# Mutations in a minibinder designed against a DUF4268 protein

The target was the DUF4268 domain-containing protein from Bacillus cereus.

Target sequence: MDLLNESERACYVFPEYINIFWGFDSEKYFSFTSDREKKELALNLIHGEMKTLAEQYNWDLEALEGVYNKIVDLNYTNHFIYKKKSSTNKKYMCSIICEHEVSYADIYLEIRTYRSKKLIKKELLVREKETYETEIFSHVGNIKWTLDHKVTIMDERNQTGWMLTFLEKEHISDLIWKLERIKN

Starting binder sequence: MDKKFKEELAKLLLKIMKRLKKKKSDKDLSKIVRQLIYEFLSSIEKNKKKFKDPKYFFIIFFFFEEKN

This is the structural model for those sequences.
Amino acid sequence: MDLLNESERACYVFPEYINIFWGFDSEKYFSFTSDREKKELALNLIHGEMKTLAEQYNWDLEALEGVYNKIVDLNYTNHFIYKKKSSTNKKYMCSIICEHEVSYADIYLEIRTYRSKKLIKKELLVREKETYETEIFSHVGNIKWTLDHKVTIMDERNQTGWMLTFLEKEHISDLIWKLERIKN
Amino acid sequence: MDKKFKEELAKLLLKIMKRLKKKKSDKDLSKIVRQLIYEFLSSIEKNKKKFKDPKYFFIIFFFFEEKN
Repeated sequence: MDLLNESERACYVFPEYINIFWGFDSEKYFSFTSDREKKELALNLIHGEMKTLAEQYNWDLEALEGVYNKIVDLNYTNHFIYKKKSSTNKKYMCSIICEHEVSYADIYLEIRTYRSKKLIKKELLVREKETYETEIFSHVGNIKWTLDHKVTIMDERNQTGWMLTFLEKEHISDLIWKLERIKN
Repeated sequence: MDKKFKEELAKLLLKIMKRLKKKKSDKDLSKIVRQLIYEFLSSIEKNKKKFKDPKYFFIIFFFFEEKN
């Protein structure tokens, strides 16, 4: 790891955890023009330290190496479904998608047909600049359907959220989906 | 440092450690490690102003599970 000075590495062992510190060339880190270089640094540091501990404490090294290879194979992407819930009558699926990046995480709402998985709607709900997990997911606590025509996504405190409704018209093939910000 | 960041890292590291001790195939391990990587990167980016000193240390927390 080119940015780290191993001669400045310190390790403090506590009953429930270990603190590991490194010398860090922050000027070089912030000079990177590519998020890929930042992601590679983080993976190599974290994996290297976990590998050292796994060897010392006989943890599952094979699993750890598999994870490293998997992350490289995924080209360092961290895009995933955070939550999903089908409508009561199994007509639609509402998914909350997180696209996690270095300096932000985007949270999308996605509606698909339940069986054929045809995309109906994808909307950005929030771009969260605080990219740690509790902050990202505080925006999206629960998904609640009313039959197949209304879904609400409330934050963890149940104070604000989004309501997606569709206006059904007799013999019209296209449903109109309306997304609204709501408060309790 | 940021108390919420330390708590989030500790939770992720504990989840990783528990899975590595069980020696089971676990598809979720990759996801948890990716989340740790991105929370680690977020901490660096959020604290850019604090990194004006040419030598910084950063903290990685690992938890050992203890017997009751």

All structures and binding outcomes here were predicted by computation, not measured.

## D2F and F58P

In the starting design, which served as the initial reference, binder Asp2 grazed target Tyr132 from a loop, and Phe58 in the binder's strand rested against target Phe24. Together, D2F and F58P were predicted to make the binder neither tighter nor looser. Phe2 found no lasting partner, and Pro58 only brushed target Ile20, Phe21 and Trp22, suggesting that the Phe58 ring contributed little. Neither mutation was kept.

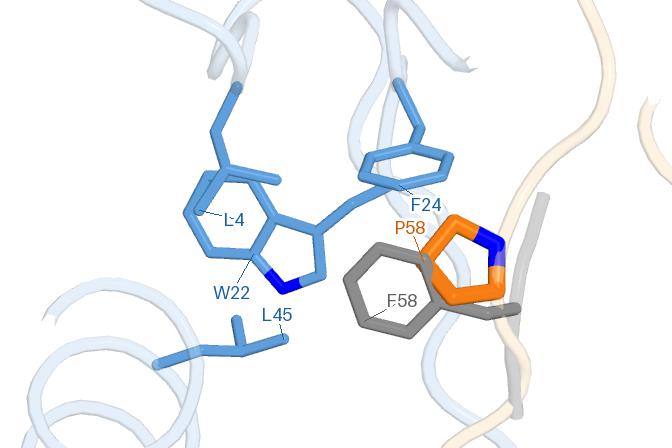
F58P is shown with the old side chain in gray, the new one in orange, and target Leu4, Trp22, Phe24 and Leu45 in blue. Only one of the repeated predictions is pictured each time, with dashes for its possible hydrogen bonds; the text goes by what most predictions agree on, which may be fewer bonds.

## I60L

Ile60, in the binder's strand, formed a backbone hydrogen bond with target Ile20. Given I60L, binding was expected to be unaltered, and the reference stayed. Leucine preserved that bond and added contacts with target Leu45 and Glu49. Main-chain pairing can accommodate either side chain, which may explain the tolerance.

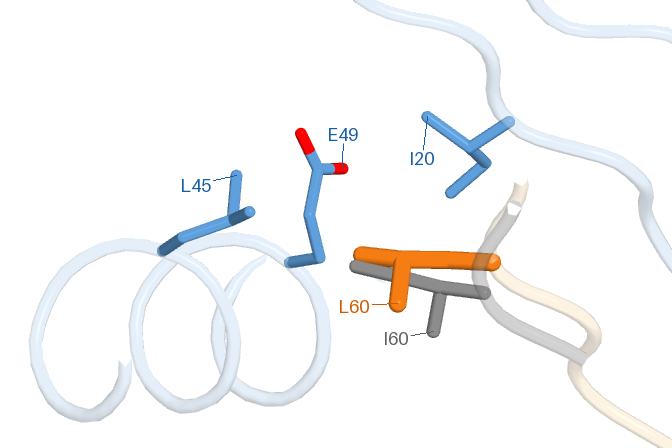
I60L is shown with target Ile20, Leu45 and Glu49.

## I16M

Ile16, in the binder's first helix, lay against target Met50. I16M was modelled as a probable impairment and was dropped. Methionine still reached Met50, but nearby packing shifted: binder Ile37 gained target Ala42 and Ile71, while binder Phe40 lost target Ile46. The longer, more flexible side chain may have unsettled this hydrophobic patch.

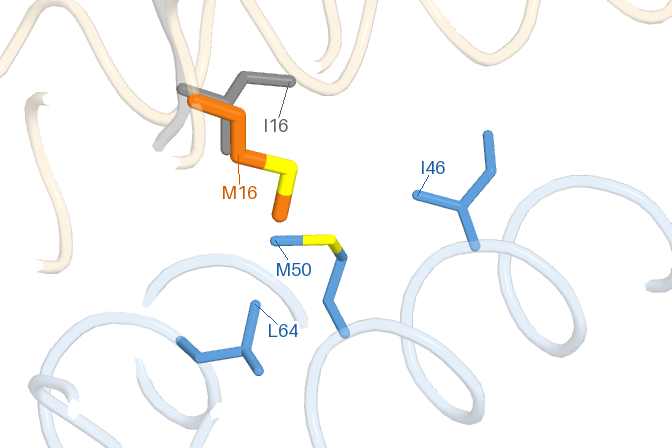
I16M is shown with target Ile46, Met50 and Leu64.

## E8Q

Binder Glu8, in the first helix, touched target Tyr132, hydrogen-bonded to Thr134 and sat near the like-charged Glu133. The E8Q form was predicted to grip the target about as tightly as the reference and was not retained. Glutamine only skimmed target Glu133 and Thr134, so relief of charge repulsion may have offset the lost contacts.

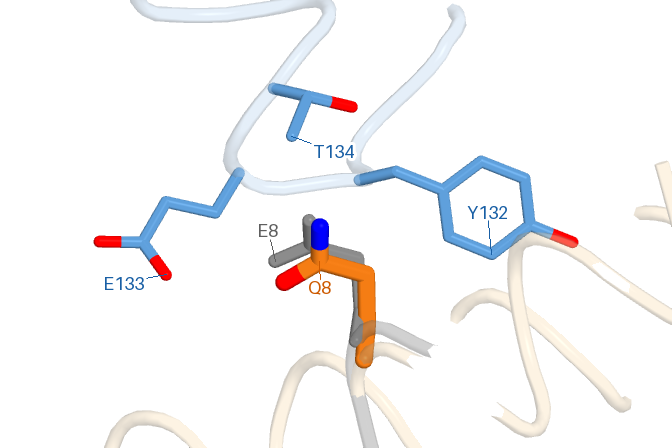
E8Q is shown with target Tyr132, Glu133 and Thr134.

## K21S

Lys21, late in the binder's first helix, leaned on target Trp59. Predicted affinity for K21S was essentially unaltered, and lysine stayed. Serine also touched Trp59, suggesting that this contact needed neither a long side chain nor a positive charge.

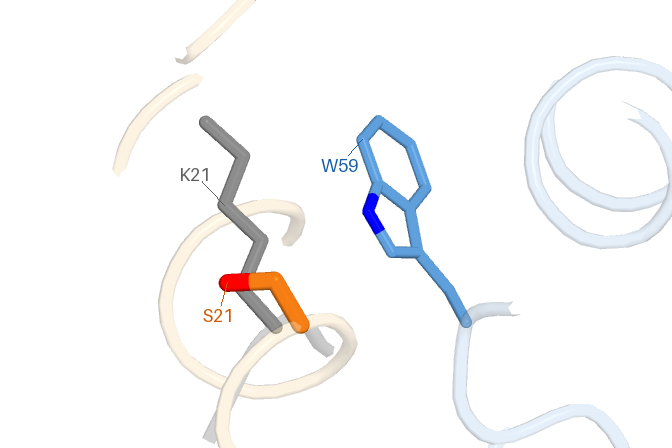
K21S is shown with target Trp59.

## R34I and K48I

In the binder's second helix, Arg34 contacted target Ile71 and Leu74 and hydrogen-bonded to Asn78, while binder Lys48 lay on target Phe30. R34I with K48I likely left the modelled binder neither tighter nor looser, and the pair was set aside. Ile34 met target Ile71, Tyr76 and Asn78, and binder Gln35 took over hydrogen bonding to Asn78. Ile48 added target Phe24, which binder Phe51 lost. The variant seemed largely to exchange contacts for similar ones.

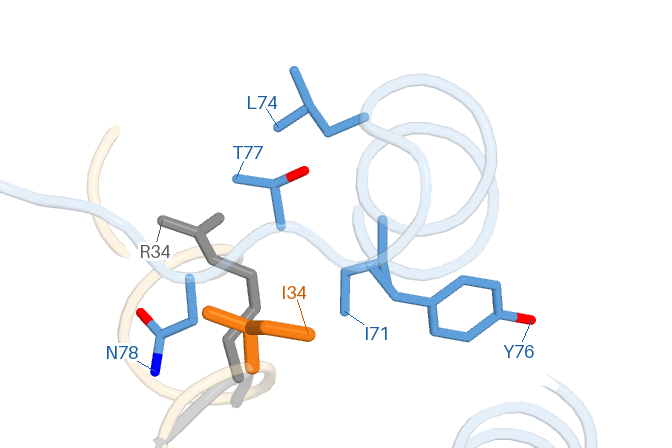
R34I is shown with target Ile71, Leu74, Tyr76, Thr77 and Asn78.

## K48L

Binder Lys48, which rested on target Phe30, was next mutated alone. Given K48L, diminished binding was expected, so lysine was retained. Like isoleucine, leucine reached target Phe24 at the expense of binder Phe51. Here, however, binder Leu41 and Ile44 also lost target Val102 and Phe30, respectively. Leucine's shape may have disturbed packing along the helix, although the earlier variant also differed in carrying R34I.

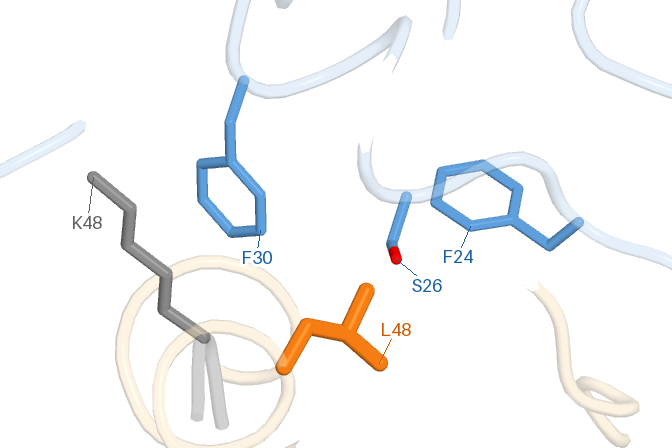
K48L is shown with target Phe24, Ser26 and Phe30.

## E39Y and I60E

Binder Glu39, in the second helix, touched target Tyr132 and hydrogen-bonded to the backbone of Glu133 despite their like charges. Binder Ile60 paired with target Ile20. E39Y with I60E was computed to be a probable wash and was not adopted. Tyr39 lay against target Glu133, while Glu60 gave up the strand pairing and touched target Phe21. A new backbone bond between binder Phe57 and target Phe24 may have compensated, but the mutations' separate effects were unresolved.

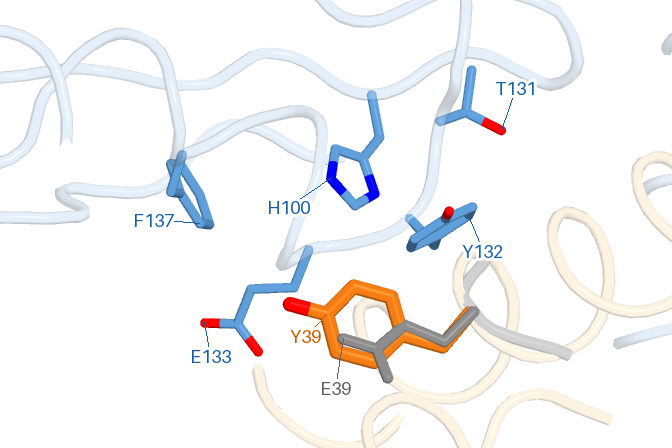
E39Y is shown with target His100, Thr131, Tyr132, Glu133 and Phe137.

## R34I and F57K

Binder Arg34 contacted target Ile71, Leu74 and Asn78, and Phe57, in the loop before the binder's strand, lay against target Glu8, Phe21, Trp22 and Gly23. The form carrying R34I and F57K was predicted to grip the target more tightly and became the reference.

Ile34 again met target Ile71, Tyr76 and Asn78, with binder Gln35 bonding to Asn78. Lys57 traded the aromatic packing for a backbone hydrogen bond with target Phe24. A positive residue plausibly suited the vicinity of target Glu8, although no salt bridge appeared. Neither mutation was tested alone, so the gain could be assigned only to the pair.

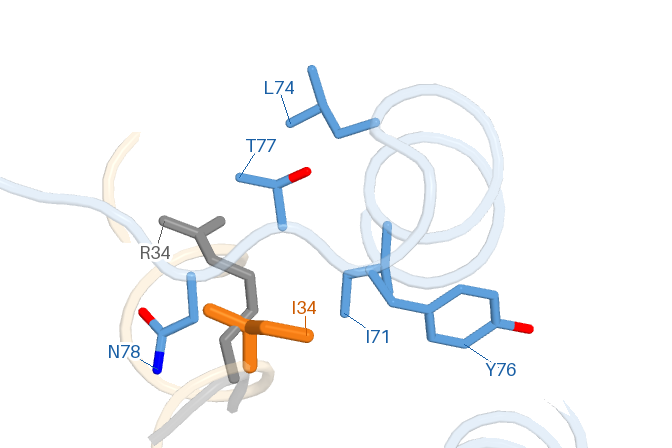
R34I is shown beside target Ile71, Leu74, Tyr76, Thr77 and Asn78.

## F58L

In the new reference, binder Phe58 contacted target Glu8, Trp22 and Gly23 from the strand. Predicted affinity for F58L was improved, and the mutation was carried forward. Leu58 formed a backbone hydrogen bond with target Trp22 and nestled against Phe24. Binder Lys57 gained a salt bridge with target Glu8 and contacts with Phe21 and Trp22, although binder Glu8 and Glu39 lost hydrogen bonds elsewhere. Removing the bulky ring may have given the lysine access to its acidic partner.

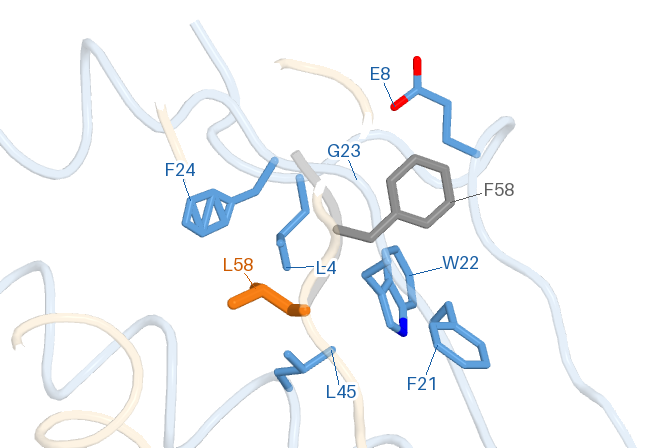
F58L is shown with target residues including Glu8, Phe21, Trp22, Gly23 and Phe24.

## E8Q in the R34I, F57K, F58L background

Binder Glu8 now touched target Tyr132 and hydrogen-bonded to the backbone of Glu133. Relative to this reference, E8Q was predicted to give a looser binder and was discarded. Gln8 bonded to target Glu133 but left Tyr132. Binder Ser42 lost its hydrogen bond to target Val102, and binder Lys57 lost its salt bridge. That bridge could not have existed when E8Q was first tried, which might explain why the outcome depended on the background.

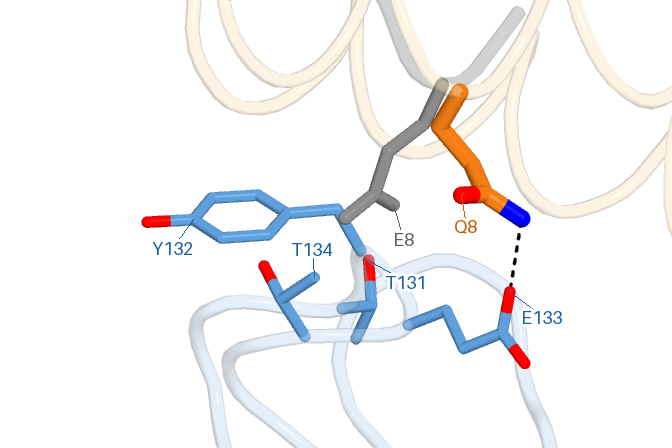
E8Q is shown with target Thr131, Tyr132, Glu133 and Thr134.

## K46R

Lys46, in the binder's second helix, formed a salt bridge with target Glu130. Given K46R, binding was expected to diminish, and the reference stood. Arginine kept that bridge and added target Tyr132, but binder Lys57, Ile60 and Phe64 lost their respective interactions with target Glu8, Glu49 and Trp59. The larger charged group may have shifted the binder at a cost along the strand.

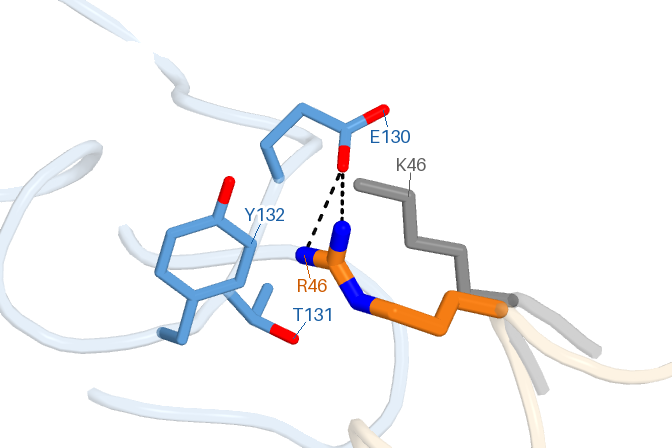
K46R is shown with target Glu130, Thr131 and Tyr132.

## K21R and V33F

Binder Lys21 touched target Trp59, and Val33, in the binder's second helix, touched target Val67 and Ile71. K21R with V33F was modelled as a probable wash, and neither was kept. Arg21 stayed on Trp59, while Phe33 additionally reached target Leu43, Ile46, His47, Met50 and Leu64. This surface apparently had room for a ring, but the contacts did not explain why filling it brought no gain.

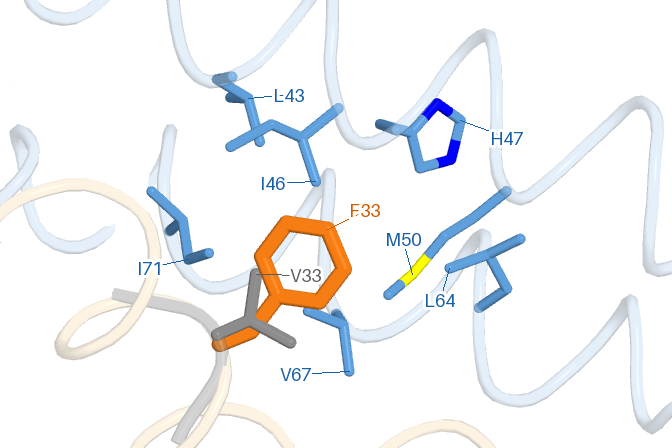
V33F is shown with target Leu43, Ile46, His47, Met50, Leu64, Val67 and Ile71.

## S25Y and L58I

Ser25, in the loop between the binder's helices, had no stable target partner, whereas binder Leu58 paired with target Trp22 and touched Phe24. The form with S25Y and L58I was predicted to grip less tightly and was dropped. Tyr25 remained unengaged, and Ile58 kept the leucine's contacts, but binder Lys57 lost both its salt bridge and its contact with target Trp22. Branching closer to the backbone may have displaced the neighbouring lysine, though an effect of S25Y could not be excluded.

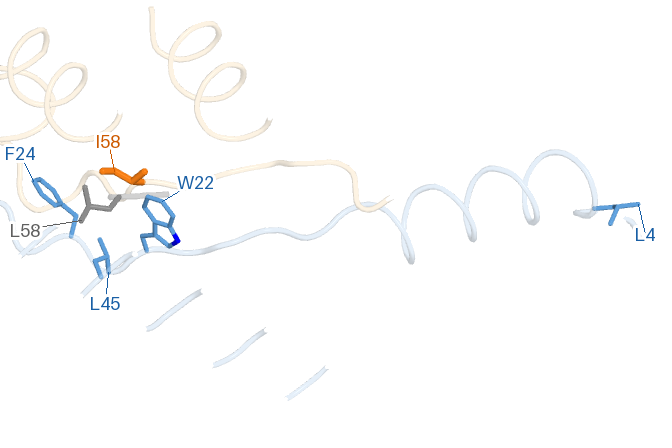
L58I is shown with target Leu4, Trp22, Phe24 and Leu45.

## K4R and L41P

Binder Lys4, in the first helix, touched target Tyr132, and binder Leu41, in the second, sat among target Tyr29, Lys38, Lys39, Ala42 and Val102. Predicted affinity for K4R with L41P was severely compromised, and the pair was rejected. Arg4 added a hydrogen bond to target Thr134 and a salt bridge with Glu135, whereas Pro41 lost target Tyr29 and Lys39. Proline lacks the amide hydrogen needed within a helix and was the likelier cause, although it was not tested alone.

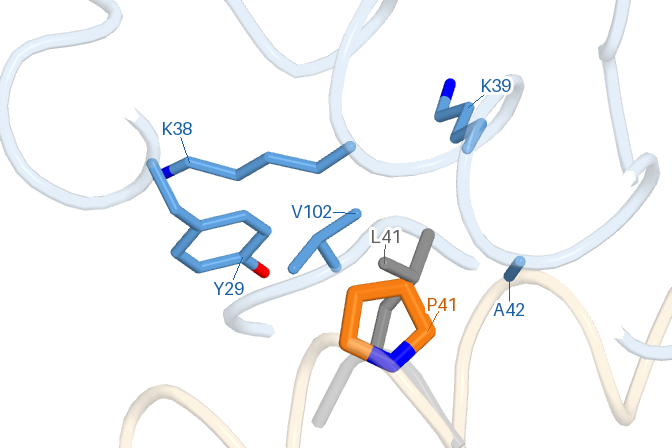
L41P is shown with target Tyr29, Lys38, Lys39, Ala42 and Val102.

## Y38T

Tyr38, in the binder's second helix, hydrogen-bonded to target Lys39 and the Tyr76 backbone while contacting Asn78, His100, Glu101 and Val102. Given Y38T, greatly diminished binding was expected, and tyrosine was retained. Threonine bonded to target Asn78 and still touched His100 and Glu101, but no longer reached Lys39, Tyr76 or Val102. Binder Leu20 also lost its backbone bond with target Asp60. The short side chain probably could not span this site as the ring and its hydroxyl had.

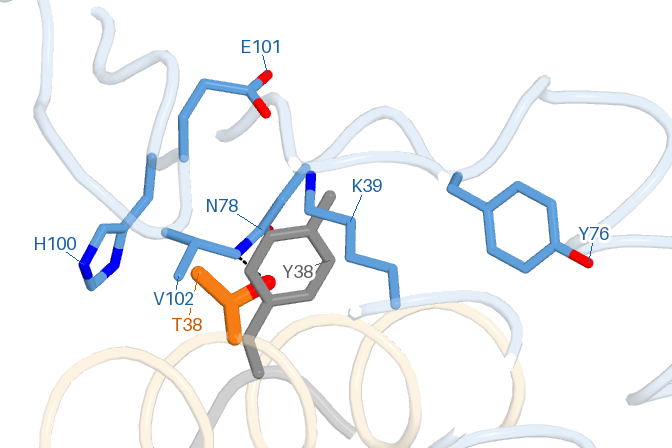
Y38T is shown with target Lys39, Tyr76, Asn78, His100, Glu101 and Val102.

## The design carrying R34I, F57K and F58L

The best design overall combined R34I, F57K and F58L. It was predicted to bind better than the starting design, and its interface was modelled with confidence.

Final binder sequence: MDKKFKEELAKLLLKIMKRLKKKKSDKDLSKIVIQLIYEFLSSIEKNKKKFKDPKYKLIIFFFFEEKN

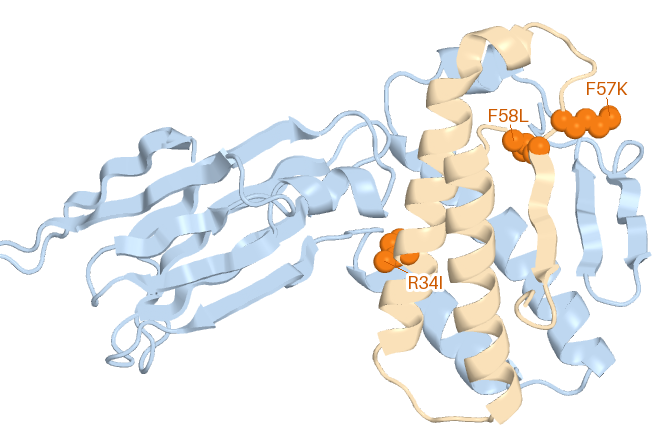
The whole final complex is shown with the target in pale blue, the binder in pale orange, and side chains that differ from the start as orange spheres.

## What the predictions favored

The predictions favored an intact second helix, with tyrosine at binder position 38 to combine packing with far-reaching hydrogen bonds, and leucine at 41 to fill the site between target Tyr29, Ala42 and Val102. Binder Ile16, Leu20, Val33, Ile37 and Phe40 covered the hydrophobic surface that included target Leu43, Ile46, Met50, Trp59 and Val67. Isoleucine fitted at binder position 34, with Gln35 supplying the hydrogen bond to target Asn78.

They also favored a binder strand paired through its backbone with target Glu16, Ile18, Ile20 and Trp22. At its start, the preferred combination was lysine at 57, bridging to target Glu8, and leucine at 58, against target Phe24. That salt bridge disappeared in several variants predicted to bind more weakly, even when the mutation lay far along the chain.

The predictions argued most strongly against shortening binder Tyr38 and, less certainly, against proline at 41. They also disfavored I16M, K46R, K48L, the S25Y and L58I pair, and E8Q in the improved background, so chemically similar replacements were not reliably safe. Binder positions 21 and 60 tolerated the substitutions tried, and extra hydrophobic contact, as at 33, did not necessarily improve predicted binding.